Student: The target is a tail fiber assembly protein from Wohlfahrtiimonas: MIIYVNKADMRSYSYTPDVVWETIAVEVPNGFVGGAKTYDLSTNTWVDDPAIPLPTKEELKAYEKEQMLHDLQVKHHELQTTMNMHLLLDEQIEAAEIARQLKSVKLQIKTLQYENPYEVSYGFY
The starting binder is an antibody Fv: VH: QVQLQQSGAELVRPGASVTLSCKASGYNFTKYYIHWVKQTPVHGLEWIGTIDPKDGRTAYNQKFKGKAILTAGKSSSTAYMELRSLTSEDSAVYYCTGGRYYLDYWGQGTLVTVSA VL: DVVMTQTPLSLPVSLGDQASISCRSSQSLVNSEGLELLHWYLQKPGQSPNLLIYKVSKRKSGVPDRFSGSGSGTDFTLKISRVEAEDLGVYFCSQSNFYPYTFGGGTKLEIK

The predicted pose of the binder on its target:
Amino acid sequence: MIIYVNKADMRSYSYTPDVVWETIAVEVPNGFVGGAKTYDLSTNTWVDDPAIPLPTKEELKAYEKEQMLHDLQVKHHELQTTMNMHLLLDEQIEAAEIARQLKSVKLQIKTLQYENPYEVSYGFY
Amino acid sequence: QVQLQQSGAELVRPGASVTLSCKASGYNFTKYYIHWVKQTPVHGLEWIGTIDPKDGRTAYNQKFKGKAILTAGKSSSTAYMELRSLTSEDSAVYYCTGGRYYLDYWGQGTLVTVSA
Amino acid sequence: DVVMTQTPLSLPVSLGDQASISCRSSQSLVNSEGLELLHWYLQKPGQSPNLLIYKVSKRKSGVPDRFSGSGSGTDFTLKISRVEAEDLGVYFCSQSNFYPYTFGGGTKLEIK
């Protein structure tokens, strides 16, 4: 039977050609079971994907630092929004308290970034 | 700020297929994996599989291999799960989740009801 | 597959009570890297699950300190020192040390 393999990943496929992907048509045996396989155009065969690896200690440490940085950046954004609200409402004592918290959060972000810049750079808005 | 917005509820017939979507925002889509989780009253939470949006590489729970097909569109920051040859046992809430080594961020879930 | 067994299945409490939830795995969750990837999720009524505690004892940002996780090997515990109304829902433990990832059956924390 014919299946339509997604050219972007050579892994996903549809039984119909009417998908949003750019596809290549591939003949497979009846009862073909996909999943965790990549189609190799050079051999016209399906190759089992390696498992997505479980972490090393180092990879997990890097991930945890990234999550801590992300959480601090979210906190910074929330504090900035809260401080701006207090300033708009002429609540200067409340705004000053938030400004102290912002300074603490900014220092924590800076500390994480200096410890390992290659592990913390990235990806959050 | 991280959001995973899932597609709406599906009412489908046995033997059909359905594709669920999960749109990510608030982070770099290719940085983290997308996991899919099934929830039913009988079986609780079951991990279906994981996709790395960077290169489309996948890992599946053997129970769902061939039932579920995971894909990702990098330009649209959207992950997809196709469920094939639906039966009443596929009626469930399906979640997408973001993260690598644990399930950090969860979508709101998509209800799939398989009914004759 | 690693089987995760939670007790109790239902935990009725009064507000302000201490709550304790047990999770047992069918095999040790200490892998060859020395990692214990045991996590806790809370599903509040009408919501998706949310990460509460990761790596046995680490609280996700924004999780109150009345939540604490402990344990090692095959036996793990989640404690809530003073239950509040916002803590009600179903708690799941989960492991990500071994494929497939697996979840406990859940513990419903509810008002007496």
Where do they meet?

Tutor: Mainly along a target loop carrying Ile52, Leu54 and Pro55, and the following helix, which presents Leu60, Tyr63, Glu64, Gln67 and Asp71. HC and LC mark the binder's heavy and light chains, each numbered sequentially; unmarked residues are the target's. Every structure here, and every gain, loss or tie, is computed rather than measured.

Student: With aspartate in place of HC Tyr102, in CDR-H3, is binding predicted to be more or less avid?

Tutor: Less avid, it seems. The tyrosine rests against Tyr63, whereas the aspartate cannot be placed reliably. A short, charged side chain is probably a poor partner for that ring. The tyrosine stays.

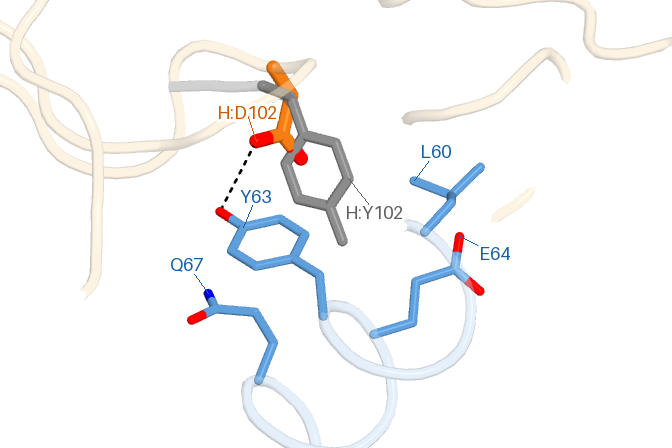
Aspartate (orange) in place of HC Tyr102 (gray), with target Leu60, Tyr63, Glu64 and Gln67 in blue. Here and below, any dashes link polar atoms that lie close in one sampled model; some don't hold up in repeat predictions, and the text doesn't count them.

Student: Take threonine in place of HC Asn28, lysine for HC Arg100, arginine for HC Tyr102 and phenylalanine for LC Tyr101. Is that neutral for binding?

Tutor: Yes, about neutral in the prediction, so none is kept. HC Lys100 preserves the packing and backbone hydrogen bond with Tyr63. HC Arg102 lies against Tyr63 and Gln67, suggesting that a long side chain can substitute for the ring. LC Phe101 settles onto Leu54, while HC Asp55 loses its hydrogen bond to Arg11.

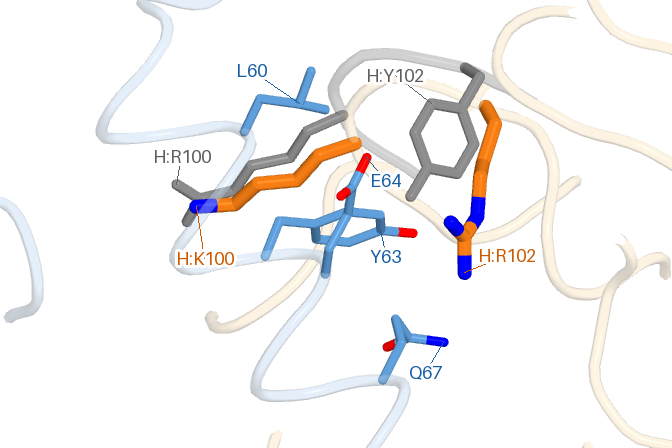
Arginine in place of HC Tyr102 and lysine in place of HC Arg100, with target Tyr63 and Gln67.

Student: Do tyrosine in place of HC Asp104 and leucine in place of LC Ser61 make a better binder?

Tutor: Yes, they are predicted to, and this becomes the best design so far. The aspartate hydrogen-bonds to Tyr63 and Gln67; the larger tyrosine lies along Gln67 and Asp71 and hydrogen-bonds to the latter. In CDR-L2, the leucine keeps serine's contact with Asp71 and adds hydrophobic Leu72. Covering more of the helix plausibly helps.

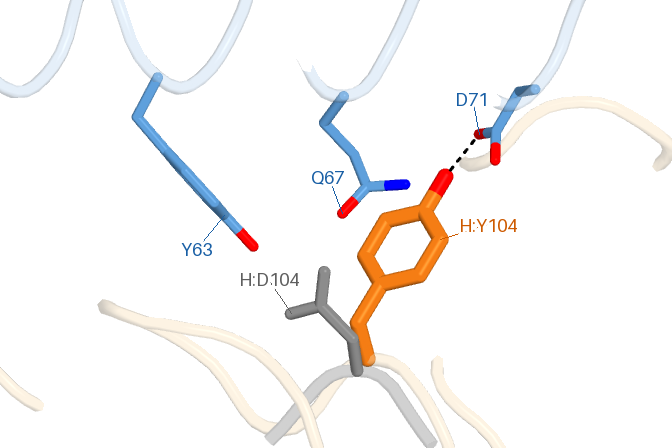
Tyrosine in place of HC Asp104, with target Tyr63, Gln67 and Asp71.

Student: Evaluate the effect on affinity of threonine in place of HC Asn28, lysine for HC Arg100, methionine for LC Leu37 and serine for LC Asn97.

Tutor: Predicted affinity increases, and all four carry forward. The contacts do little to explain it. HC Thr28 has no steady partner, HC Lys100 holds Tyr63 as arginine does, and LC Ser97, like asparagine, only grazes Leu54. LC Met37 keeps Leu60 but gives up Pro55. Elsewhere, LC Lys58 gains a salt bridge to Glu64. No single change can take the credit.

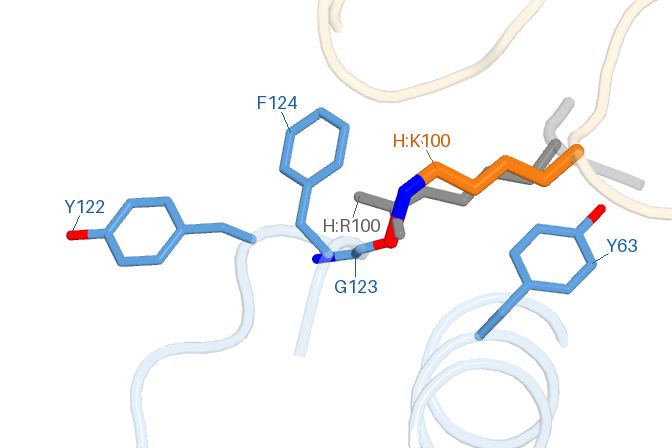
Lysine in place of HC Arg100, with target Tyr63 and Phe124.

Student: Does recognition improve with serine in place of HC Thr50, methionine for LC Leu35, asparagine for LC Ser97 and methionine for LC Tyr99?

Tutor: No, modelled recognition worsens greatly, and the set is dropped. LC Tyr99, in CDR-L3, hydrogen-bonds to the Ile52 backbone and leans on Leu54; methionine, lacking ring and hydroxyl, only brushes them. HC Ser50, a methyl group smaller, nearly loses Ile52, and LC Met35 loses Pro55. Together these suggest a loosened grip on the target loop.

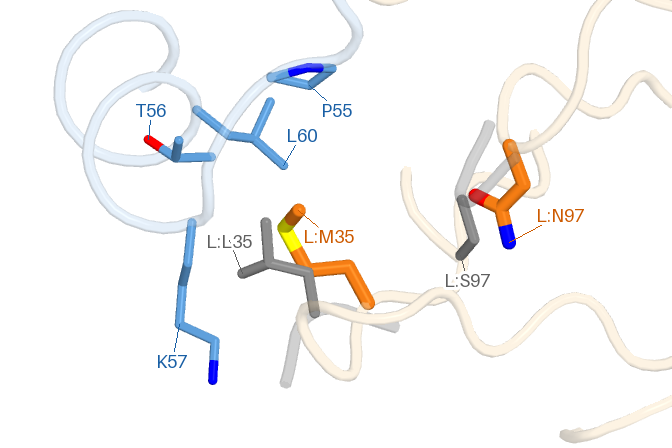
Methionine in place of LC Leu35 and asparagine in place of LC Ser97, with target Pro55, Lys57 and Leu60.

Student: With aspartate in place of HC Gly56, is binding expected to be more or less avid?

Tutor: Apparently neither. Both residues lack a steady target contact at this CDR-H2 position, so the added charge seems to find no lasting partner. Glycine stays.

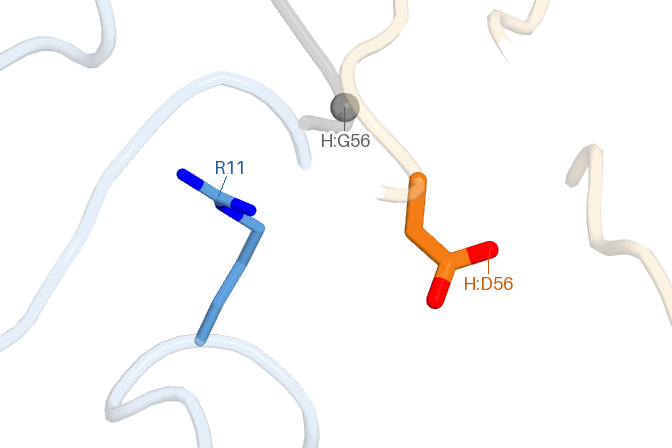
Aspartate in place of HC Gly56, with target Arg11.

Student: Is leucine in place of HC Tyr32, in CDR-H1, a neutral change?

Tutor: No, it is predicted to be beneficial, giving the best design so far. Tyrosine sits against Tyr63, whereas leucine meets Phe124, near the target's C terminus. HC Lys31 now touches Phe124 too, and HC Thr28 hydrogen-bonds to its backbone. The smaller hydrophobic residue may let this tail settle against the loop, apparently outweighing the lost salt bridges from HC Lys31 to Glu66 and LC Lys58 to Glu64.

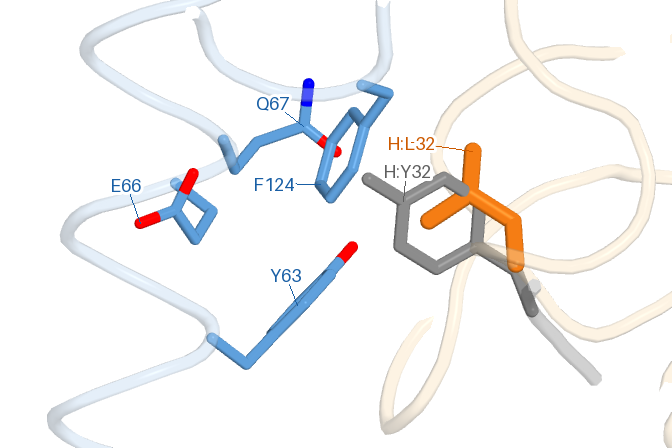
Leucine in place of HC Tyr32, with target Tyr63, Glu66 and Phe124.

Student: Do aspartate in place of HC Tyr104 and serine in place of LC Leu61 make a better binder?

Tutor: No, a worse one by prediction, so neither is adopted. Aspartate hydrogen-bonds to Tyr63 but gives up the ring's contacts with Gln67 and Asp71, and serine loses Leu72. Hydrogen bonds from CDR-H1 to the target's tail also disappear.

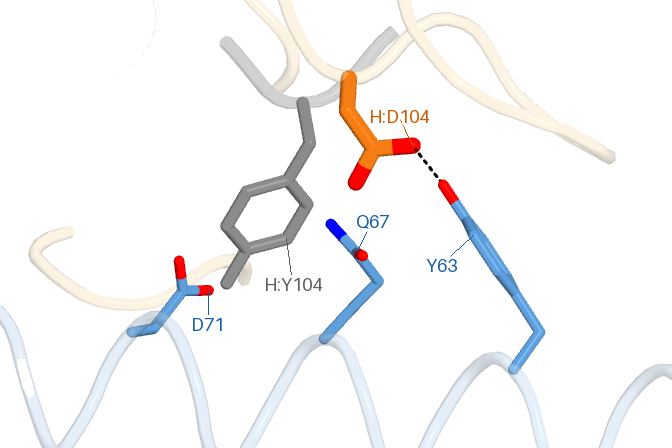
Aspartate in place of HC Tyr104, with target Tyr63, Gln67 and Asp71.

Student: How does phenylalanine in place of HC Tyr101 affect affinity?

Tutor: There is no discernible effect on computed affinity. Either ring nestles among Pro55, Leu60 and Tyr63, so the hydroxyl appears dispensable at this CDR-H3 position. Tyrosine is retained.

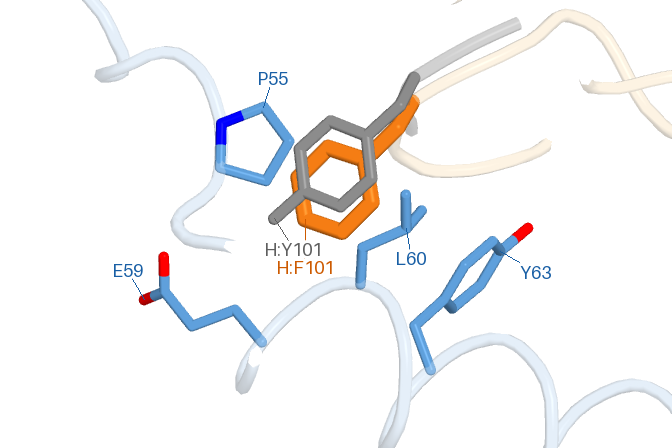
Phenylalanine in place of HC Tyr101, with target Pro55, Leu60 and Tyr63.

Student: Does serine in place of LC Leu61, on its own, improve recognition?

Tutor: No; predicted recognition is essentially unaffected, and leucine stays. Serine still touches Asp71, and losing Leu72 seems to cost little. That points to HC Tyr104 as the more important member of the earlier pair.

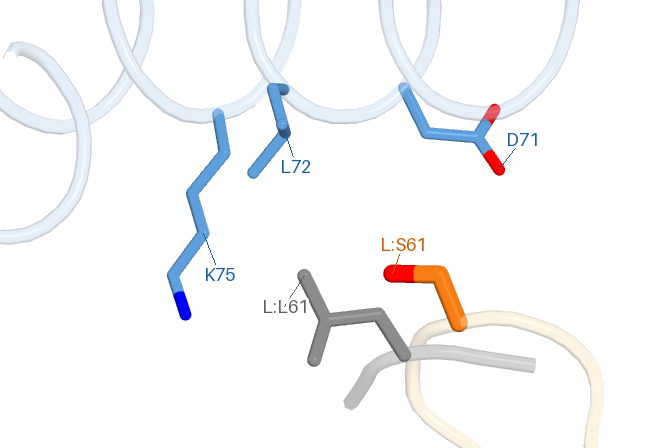
Serine in place of LC Leu61, with target Asp71, Leu72 and Lys75.

Student: After putting alanine in place of HC Gly56, does the antibody bind more or less avidly?

Tutor: Apparently neither; modelled binding looks unchanged. Like glycine and aspartate, alanine finds no lasting contact here, and it is not kept.

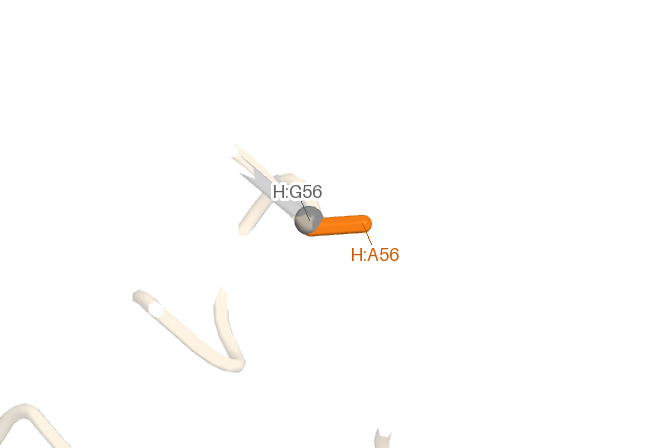
Alanine in place of HC Gly56, with the old binder overlaid on the new pose and no target residue near enough to draw.

Student: Consider glycine in place of HC Leu32, leucine for LC Met37, and serine for both LC Lys58 and LC Leu61. Is that neutral?

Tutor: No, it is predicted to be detrimental, and is set aside. Glycine has no side chain to offer Phe124, and HC Thr28 and HC Lys31 lose that residue too. The LC changes reduce contact with Leu60, Glu64 and Leu72. Since LC Ser61 alone is tolerated, releasing the tail is a plausible cause, though this design does not isolate it.

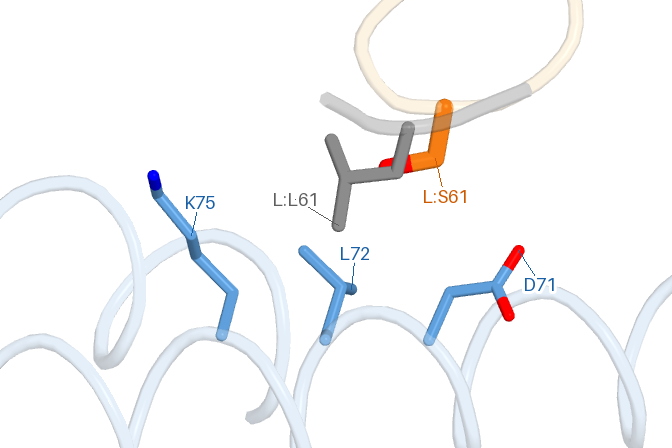
Serine in place of LC Leu61, shown beside target Asp71, Leu72 and Lys75.

Student: Does serine in place of each of HC Thr28, HC Arg57 and HC Tyr102, with leucine for LC Tyr99, make a better binder?

Tutor: No, the prediction is a far worse one, so nothing carries forward. HC Ser57 picks up Pro50, but HC Ser28 loses the hydrogen bonds to Phe124 and Tyr125, HC Ser102 loses Tyr63, and LC Leu99 loses Ile52 and Leu54. Tail, helix and loop all suffer together, which probably explains the size of the drop.

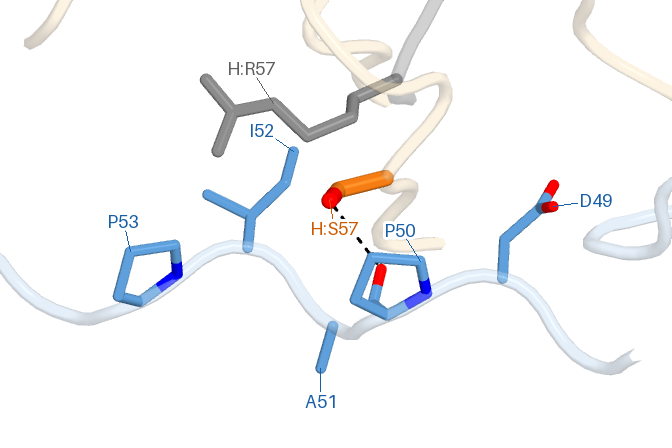
Serine in place of HC Arg57, with target Pro50, Ala51, Ile52 and Pro53.

Student: Evaluate tyrosine in place of HC Leu32, alanine for HC Thr58, arginine for HC Lys100 and alanine for HC Tyr104.

Tutor: Predicted affinity decreases, and these changes are discarded. HC Tyr32 returns to Tyr63, and CDR-H1 lets go of Phe124. HC Ala58 loses the backbone pairing with Ile52, while HC Ala104 seems too short to reach Asp71. HC Arg100 keeps lysine's contacts. The blame cannot be assigned to one change.

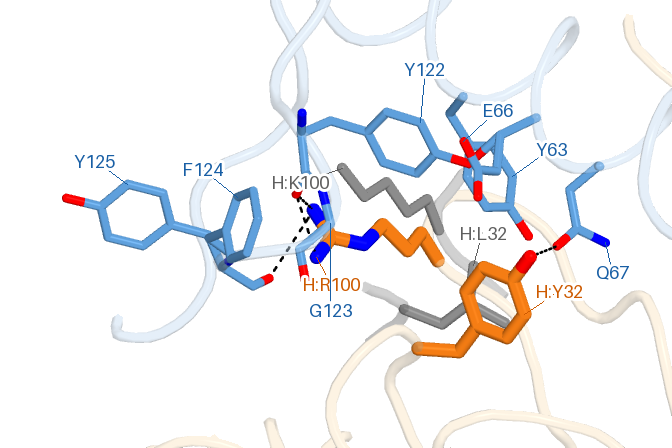
Arginine in place of HC Lys100 and tyrosine in place of HC Leu32, with target Tyr63, Gln67 and Phe124.

Student: Which design is best overall?

Tutor: This one: VH: QVQLQQSGAELVRPGASVTLSCKASGYTFTKLYIHWVKQTPVHGLEWIGTIDPKDGRTAYNQKFKGKAILTAGKSSSTAYMELRSLTSEDSAVYYCTGGKYYLYYWGQGTLVTVSA VL: DVVMTQTPLSLPVSLGDQASISCRSSQSLVNSEGLEMLHWYLQKPGQSPNLLIYKVSKRKLGVPDRFSGSGSGTDFTLKISRVEAEDLGVYFCSQSSFYPYTFGGGTKLEIK
It carries HC Thr28, HC Leu32, HC Lys100, HC Tyr104, LC Met37, LC Leu61 and LC Ser97. It is predicted to bind far better than the start, with moderate confidence in the modelled interface.

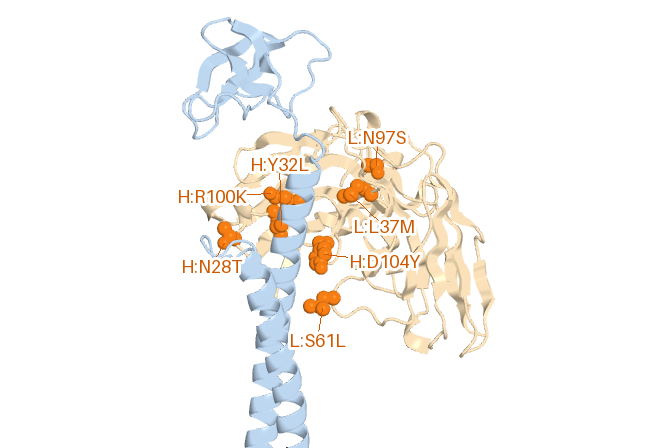
The final complex, with the target pale blue, the binder pale orange and side chains that differ from the start as orange spheres.

Student: What does this target want from a binder?

Tutor: The predictions favor holding three regions together. On the helix, they favor an aromatic ring at HC 101, a large side chain at HC 102 against Tyr63, and tyrosine at HC 104 spanning Gln67 and Asp71, with LC Lys55 pairing with Glu64. On the loop, they favor keeping LC Tyr99 and HC Thr58 bonded to the Ile52 backbone, and hydrophobic LC Leu35 against Pro55, though these are changed only in groups. At the tail, they favor leucine at HC 32 against Phe124, supported by hydrogen bonds from HC Thr28.

HC 56 and LC 61 look tolerant of the residues tried. Avoid aspartate at HC 102 and tyrosine at HC 32, and be wary of combinations that shrink HC 102 or HC 104, strip the side chain from HC 32 or replace LC Tyr99.